The surface this nanobody covers on its target, a bacterial PilZ domain-containing protein, is built mostly from strands and neighbouring loops, with charged side chains lying among aromatic ones. Every structure and outcome here is computed, so each verdict on binding is a prediction rather than a measurement.

The target: MSPFDFSVIVPKMRSAIEEYIAKEKSKGEVLTLRDAVVKWMDNYYEDWFQAHVGIPLLEVQKDLISESKVVRTDRRKNKRILVEISAYYRVLWTPQGKRNDKVGTILGDIKNISAGGLYIVTGRPYPISTLFEIQFELPGINNPISAFAMVVWRQERSFGRFGHGLHFSHIETQDTNYLDEAILEKLMDAPVICVEKSGE

The starting nanobody: QVQLQESGGGLVQPGGSLRLSCAASGSTIIGADIGWYRQAPGKQREPVAISVTVRSTLYAEPVKGRFTISRDNAQNKVYLQMNSLKPEDTAVYYCWLQKYDDPSKSWGQGTQVTVSS

Predicted complex (target, then binder):
């Protein structure tokens, strides 16, 4: 039995942030989406996570990849499209409380994508619940896609590389339409893969 | 289960060349890192060259400029061209594959490369 499922948690988190934005607006405080997300994560996420999941956020880091009691959150029915897309990302928030003061974006390699998330390879590991701002381009789409995405699982790869499953927490509706599997398959001219929950 | 079968190993003099091949079956190499590790006597298995995408490759420092990896997605194969071979390249060379959404790794049986006079 899975102790938690990020495909359920991330939408609830998004709703909690939207309520936060509305509450601050009713007080006369108008926040950009990025500022609101960062402030909410800084002030409320850890306690919110424990209240909704039932375990401390730090405990999640201990068992993520190798144990049966930690379920890969990429159990959604959404198909994923194999891609070769460079993406720029930056860390908006990390559960360890140490903000990386490095300014600017970092390059990563997206290897598959769906309407609900993506898999990105980076040069260093990031803890579960790390929130990225990520930007990438699709062929034939004039504007880059921007999204906030949360690390929901990770794996070690060769040559000091690390793979991360990300679930989108915030992405514009029109951009989500480009991530429909039928549209992506046509745009990318790439094979579709299905991510199985077990025995893959 | 993916299965990997290497070929092309052998005995070669210093300065010589060999070309290793690895055929994958049971799954496509599209959507996977595929490449080569080696294990010299008394040493740990180490990465040599990995094809990450059709156009993206990674090489260990000792082989840069001498070894070239390539992949053929249509034939589900990967190749390692080894030039300017040195005695320290002597090892068992293993084909290796890791899918992006799978924690497991797949290994071939290995092929011996011996560089000696």
């Amino acid at each position: 039995m899975s102790p938690f499922d990020f495909s359920v948690i991330v939408p609830k988190m998004r709703s909690a942030i939207e309520e936060y934005i509305a509450k601050e607006k009713s007080k006369g405080e108008v926040l950009t989406l990025r500022d609101a997300v960062v402030k909410w994560m800084d002030n409320y996420y850890e306690d919110w996570f424990q209240a909704h999941v039932g375990i401390p956020l730090l405990e999640v880091q201990k068992d993520l990849i190798s144990e049966s009691k930690v379920v890969r959150t990429d159990r959604r029915k959404n198909k994923r499209i194999l891609v070769e897309i460079s993406a720029y990302y930056r860390v908006l928030w990390t559960p360890q409380g140490k903000r990386n003061d490095k300014v600017g974006t970092i390059l990563g390699d997206i290897k598959n994508i769906s309407a609900g998330g993506l898999y990105i390879v980076t040069g260093r590991p990031y803890p579960i619940s790390t929130l990225f701002e990520i930007q990438f381009e699709l062929p034939g789409i004039n504007n880059p896609i921007s999204a906030f995405a949360m690390v929901v699982w990770r794996q070690e790869r060769s040559f000091g590389r690390f793979g991360h499953g990300l679930h989108f927490s915030h992405i514009e509706t029109q951009d989500t339409n480009y991530l429909d599997e039928a549209i992506l398959e046509k745009l990318m001219d790439a094979p579709v893969i299905c991510v199985e929950k077990s025995g893959e | 289960q993916v299965q990997l079968q290497e070929s092309g190993g052998g005995l070669v003099q210093p300065g010589g060349s060999l070309r290793l091949s690895c055929a994958a079956s049971g799954s496509t190499i599209i959507g996977a890192d595929i490449g080569w590790y080696r294990q010299a006597p008394g040493k740990q298995r180490e990465p040599v060259a990995i094809s990450v995408t059709v156009r993206s490759t990674l090489y260990a420092e000792p082989v840069k400029g001498r070894f070239t990896i390539s992949r053929d997605n249509a034939q589900n194969k990967v190749y390692l061209q080894m030039n300017s071979l040195k005695p320290e390249d002597t090892a068992v060379y293993y084909c290796w594959l890791q899918k992006y959404d799978d924690p497991s790794k797949s290994w071939g049986q290995g092929t011996q490369v011996t560089v000696s006079s």

Numbering runs sequentially along each chain, without an antibody scheme. In the binder's CDR1, D33 forms salt bridges with target R157 and R161. Framework P47 and CDR2 residues I50 and L58 rest against target F159, while CDR3 follows target Q155 to S158 and reaches K111, N112 and Y119. Each step mutates the template, meaning the best design so far.

With D33G, V54T and D102L, does the binder still hold onto the target as well as before? No, it is predicted to hold on far less well. Glycine cannot pair with the target arginines, a plausible cause. But V54, which grazes target E84, and D102, with its backbone hydrogen bond to target Q155, change too, and no reliable pose emerges to inspect.

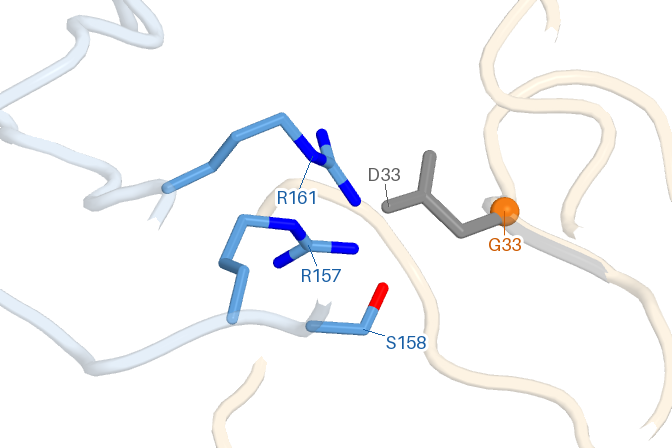
D33G is laid onto the template's pose, with the old side chain gray, the new residue orange, and target R157, S158 and R161 blue. The close-ups each come from a single predicted structure, whose polar contacts are dashed; the text goes by what most predictions agree on, which may be fewer bonds.

Would D33W, L58F and K99H hurt the binder's grip? Yes, they would greatly weaken predicted binding, leaving its placement uncertain. Again the acid at 33 goes, now for a bulky neutral ring. The other mutations may disturb L58's packing against target F159 and R161, or K99's backbone bond to target R157.

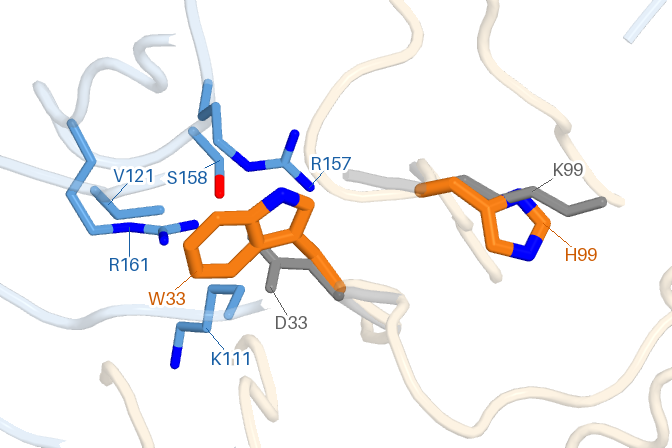
D33W and K99H are overlaid on the template's pose near target K111, R157 and R161.

Are D33E, R55N and K99R likely to be harmful to binding? No, the prediction is that they are beneficial. E33 keeps both salt bridges with a longer reach, and R99 adds a backbone hydrogen bond to target Q155 beside the one to R157. Position 55 makes no lasting contact either way. The credit cannot be divided, and all three mutations enter the template.

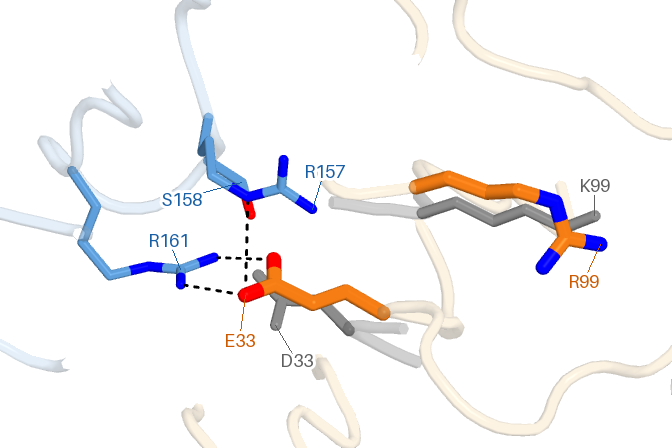
D33E and K99R appear with target R157, S158 and R161.

Does the I50W, V54Y and Q98E variant hold on as well as this new template? No, its modelled hold is weaker. E98 gains a salt bridge to target R157 and hydrogen bonds to S158, but loses glutamine's bond to the target E156 backbone, while binder D102 lets go of target Q155. Glutamate lacks the amide's donor hydrogens, which may matter more than its charge. W50 keeps the same partners, and Y54 finds no steady one.

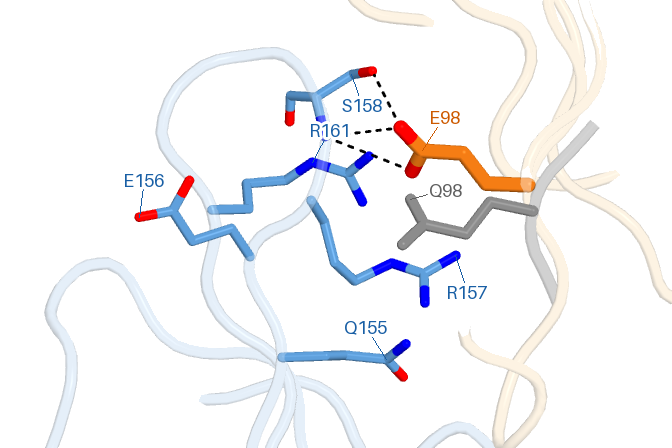
Q98E is shown beside target Q155 through S158 and R161.

Would Y59F, Q98K and R99D loosen the grip? Yes, severely in the prediction, with no dependable pose. In the template, Y59 only brushes target F159, whereas Q98 and R99 hydrogen-bond along target Q155 to R157. Lysine at 98 would also bring positive charge toward R157, so suspicion falls on the CDR3 pair.

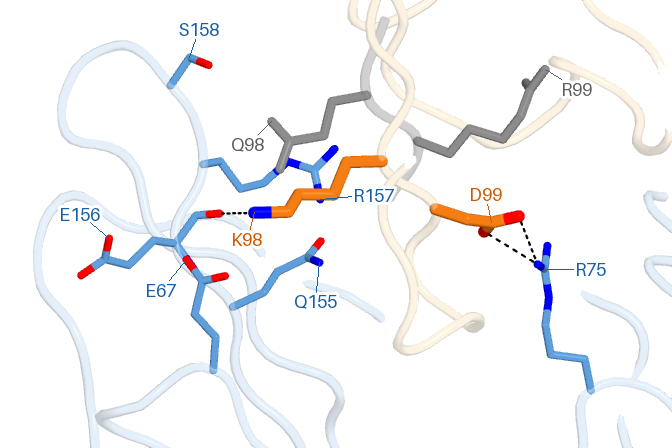
Q98K and R99D are drawn with target E67, R75 and Q155 through S158.

Are E33K, S56R and L58N likely to do harm? Yes, great harm is expected, and the binder finds no convincing placement. Lysine at 33 would face two target arginines with a like charge, and asparagine at 58 offers target F159 less hydrophobic surface. Either could contribute, while S56 has no steady contact to lose.

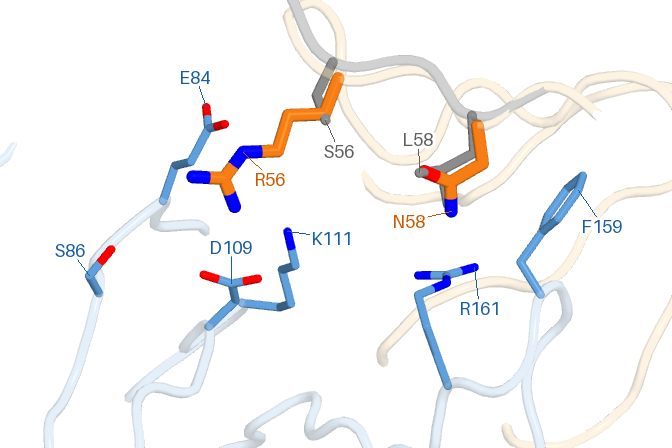
S56R and L58N are superimposed on the template's pose near target E84, D109, K111, F159 and R161.

With A32E, S56R and R99K, is the hold as good as before? No, it is predicted to be weaker. R56 forms a salt bridge with target D109 but approaches the positive target K111. K99 retains both backbone bonds, and E32 has no regular partner. Repulsion is possible, though the contacts do not settle the cause.

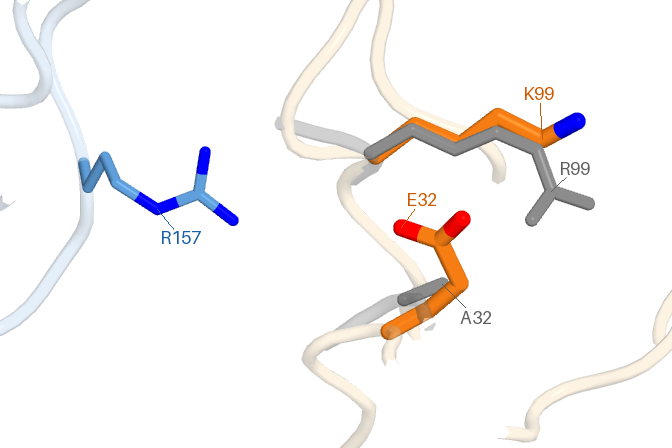
R99K and A32E appear with target R157.

Would I30L, D102N and K105S hurt the grip? No, predicted binding should hold about steady, and the template stays. N102 preserves the backbone bond to target Q155, suggesting that the charge at 102 is dispensable. I30 and K105 have only glancing contacts to give up. Elsewhere, binder D101 loses its bond to target N112, while binder A60 and P103 pick up target F159 and Q155, respectively.

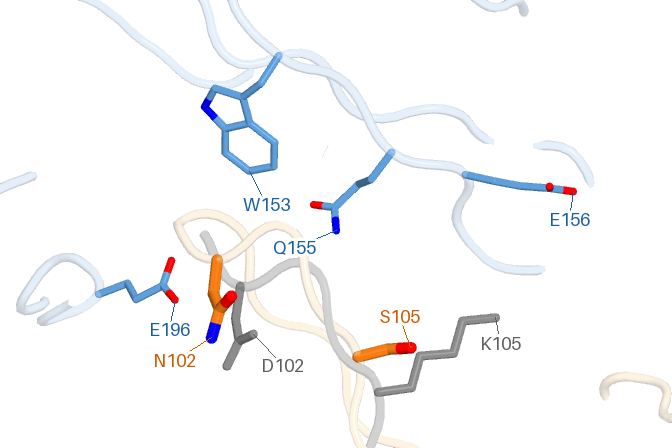
D102N and K105S are shown with target W153, Q155, E156 and E196.

Are V52I, S56K and D101G likely to be harmful? No, they are computed to be beneficial. K56 pairs with target E84, despite lying near K111, and I52 remains a marginal contact. G101 surrenders a hydrogen bond to target N112, but binder Y100 gains a backbone bond there and settles against target V121. Glycine may let the loop seat better, although no variant isolates it. All three join the template.

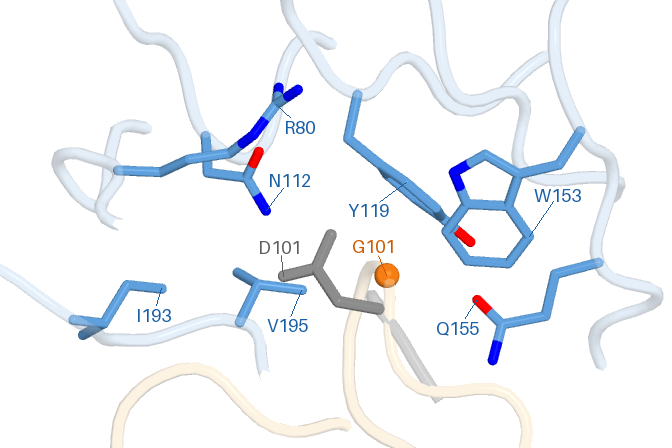
D101G is drawn among target N112, Y119, W153, Q155 and V195.

Does the I30R, I50W and Q98E variant hold on as well as the updated template? No, far less well, by prediction. E98 again trades the bond to target E156's backbone for a salt bridge to R157. W50 lies against target S158 and F159, and R30 merely skims target L82. Because I50W accompanies Q98E both times, we cannot blame either alone.

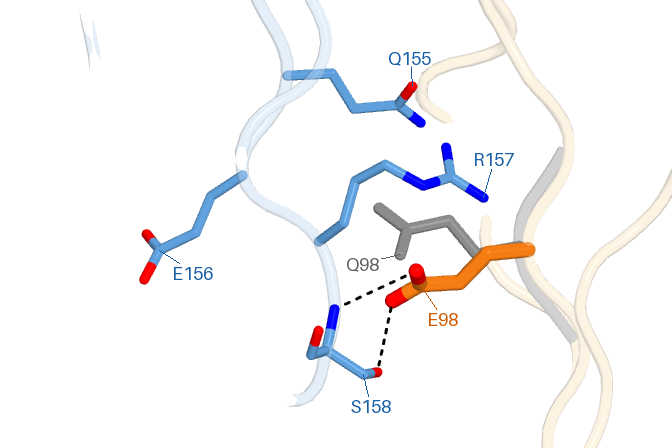
Q98E appears alongside target Q155, E156, R157 and S158.

Would L58W, Y59L and D102E hurt the binder's grip? Yes, modelled binding weakens sharply. W58 keeps target F159 but loses R161, and L59 drops a faint touch on F159. Although E102 maintains its backbone bond, binder Q98 loses target Q155 and E156. Perhaps the larger ring shifts the binder enough to unsettle CDR3.

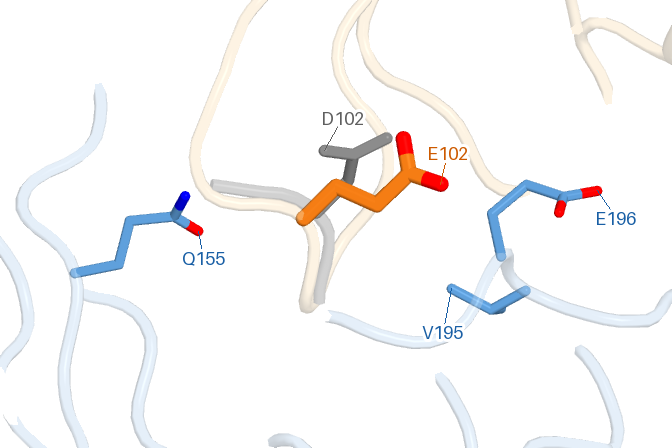
D102E is shown with target Q155, V195 and E196.

Are G31F, G101H and D102H likely to harm binding? Yes, they are predicted to. F31 meets target L82 and P191, H101 nestles against target Y119, W153 and V195, and H102 bonds to target E196. Yet binder Y100 loses its backbone bond to target N112, and Q98 its packing against target Q155. The added bulk may displace more useful contacts.

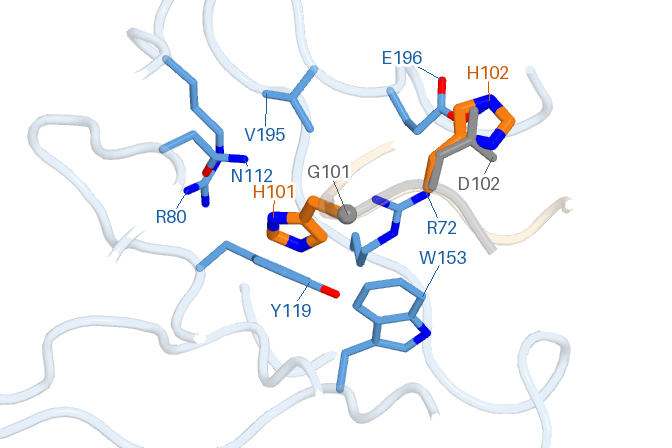
G101H and D102H sit among target N112, Y119, W153, V195 and E196.

With I30A, Y59H and Y100T, does the binder hold on as well? No, the expected hold is much poorer, and no pose is trustworthy. I30 and Y59 scarcely reach the target, but Y100 spreads across target K111, Y119, V121 and R157. Threonine is too small to cover that patch, making it the likeliest culprit.

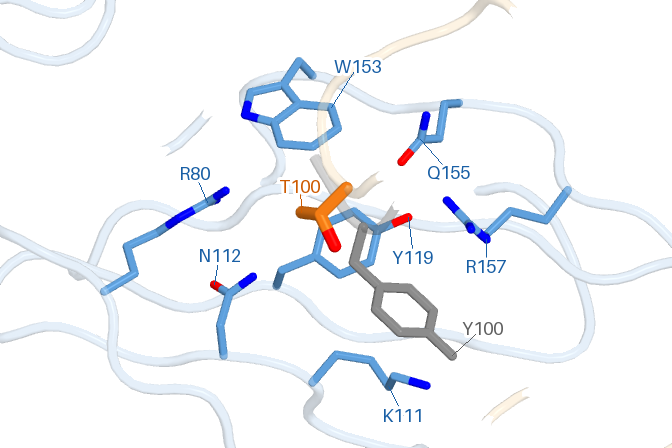
Y100T is drawn with target K111, N112, Y119 and R157.

Would I52D, Q98S and R99Q weaken the grip? Yes, predicted binding falls. D52 pairs with target K111 but sits near the like-charged E84. S98 bonds to target R157 while losing Q155 and E156, and Q99 loses both backbone bonds. Binder Y100 also leaves target V121, consistent with a loosened CDR3.

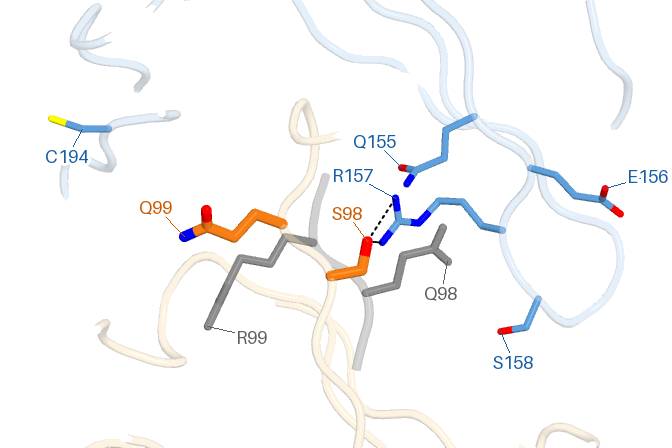
Q98S and R99Q appear beside target Q155 through S158.

Are G31F, I52E and Y100F likely to be harmful? Yes, very harmful in the prediction. F31 adds hydrophobic contacts, and E52 bridges to target K111 and R161. However, F100, lacking the hydroxyl, no longer lies against target V121, K56 loses target E84, and Q98 loses target Q155 and E156. The new contacts apparently fail to repay those losses.

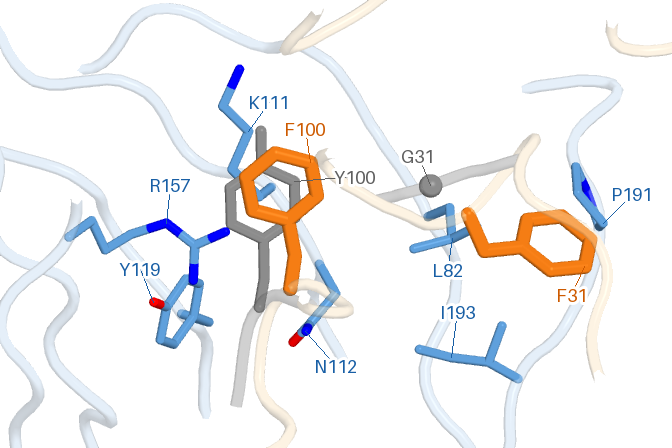
Y100F and G31F are shown with target L82, K111, Y119, R157 and P191.

The best design overall carries D33E, V52I, R55N, S56K, K99R and D101G. It is predicted to bind far better than the start, with moderate confidence in its modelled interface.

Its sequence: QVQLQESGGGLVQPGGSLRLSCAASGSTIIGAEIGWYRQAPGKQREPVAISITVNKTLYAEPVKGRFTISRDNAQNKVYLQMNSLKPEDTAVYYCWLQRYGDPSKSWGQGTQVTVSS

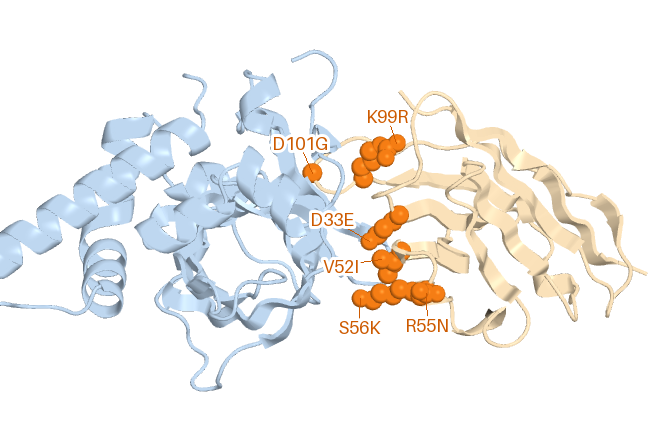
The whole final complex shows the target in pale blue and the binder in pale orange, with side chains that differ from the start as orange spheres.

What, then, does this target want? The predictions favor an acid at binder position 33, facing target R157 and R161, and moderately sized hydrophobic residues, I50 and L58, against target F159. In CDR3 they favor Q98 bonding to the target E156 backbone, R99 and residue 102 keeping their backbone bonds along that strand, and Y100 covering the patch around target Y119, with glycine beside it at 101. Lysine at 56 offers target E84 a partner.

Since the mutations come in groups, the cautions are inferences too. The predictions disfavor designs that remove or reverse the charge at 33, put tryptophan at 50 or 58, place an acid at 52, or replace Q98 or Y100. Above all, they argue against adding salt bridges or bulk at the expense of CDR3's backbone hydrogen bonds.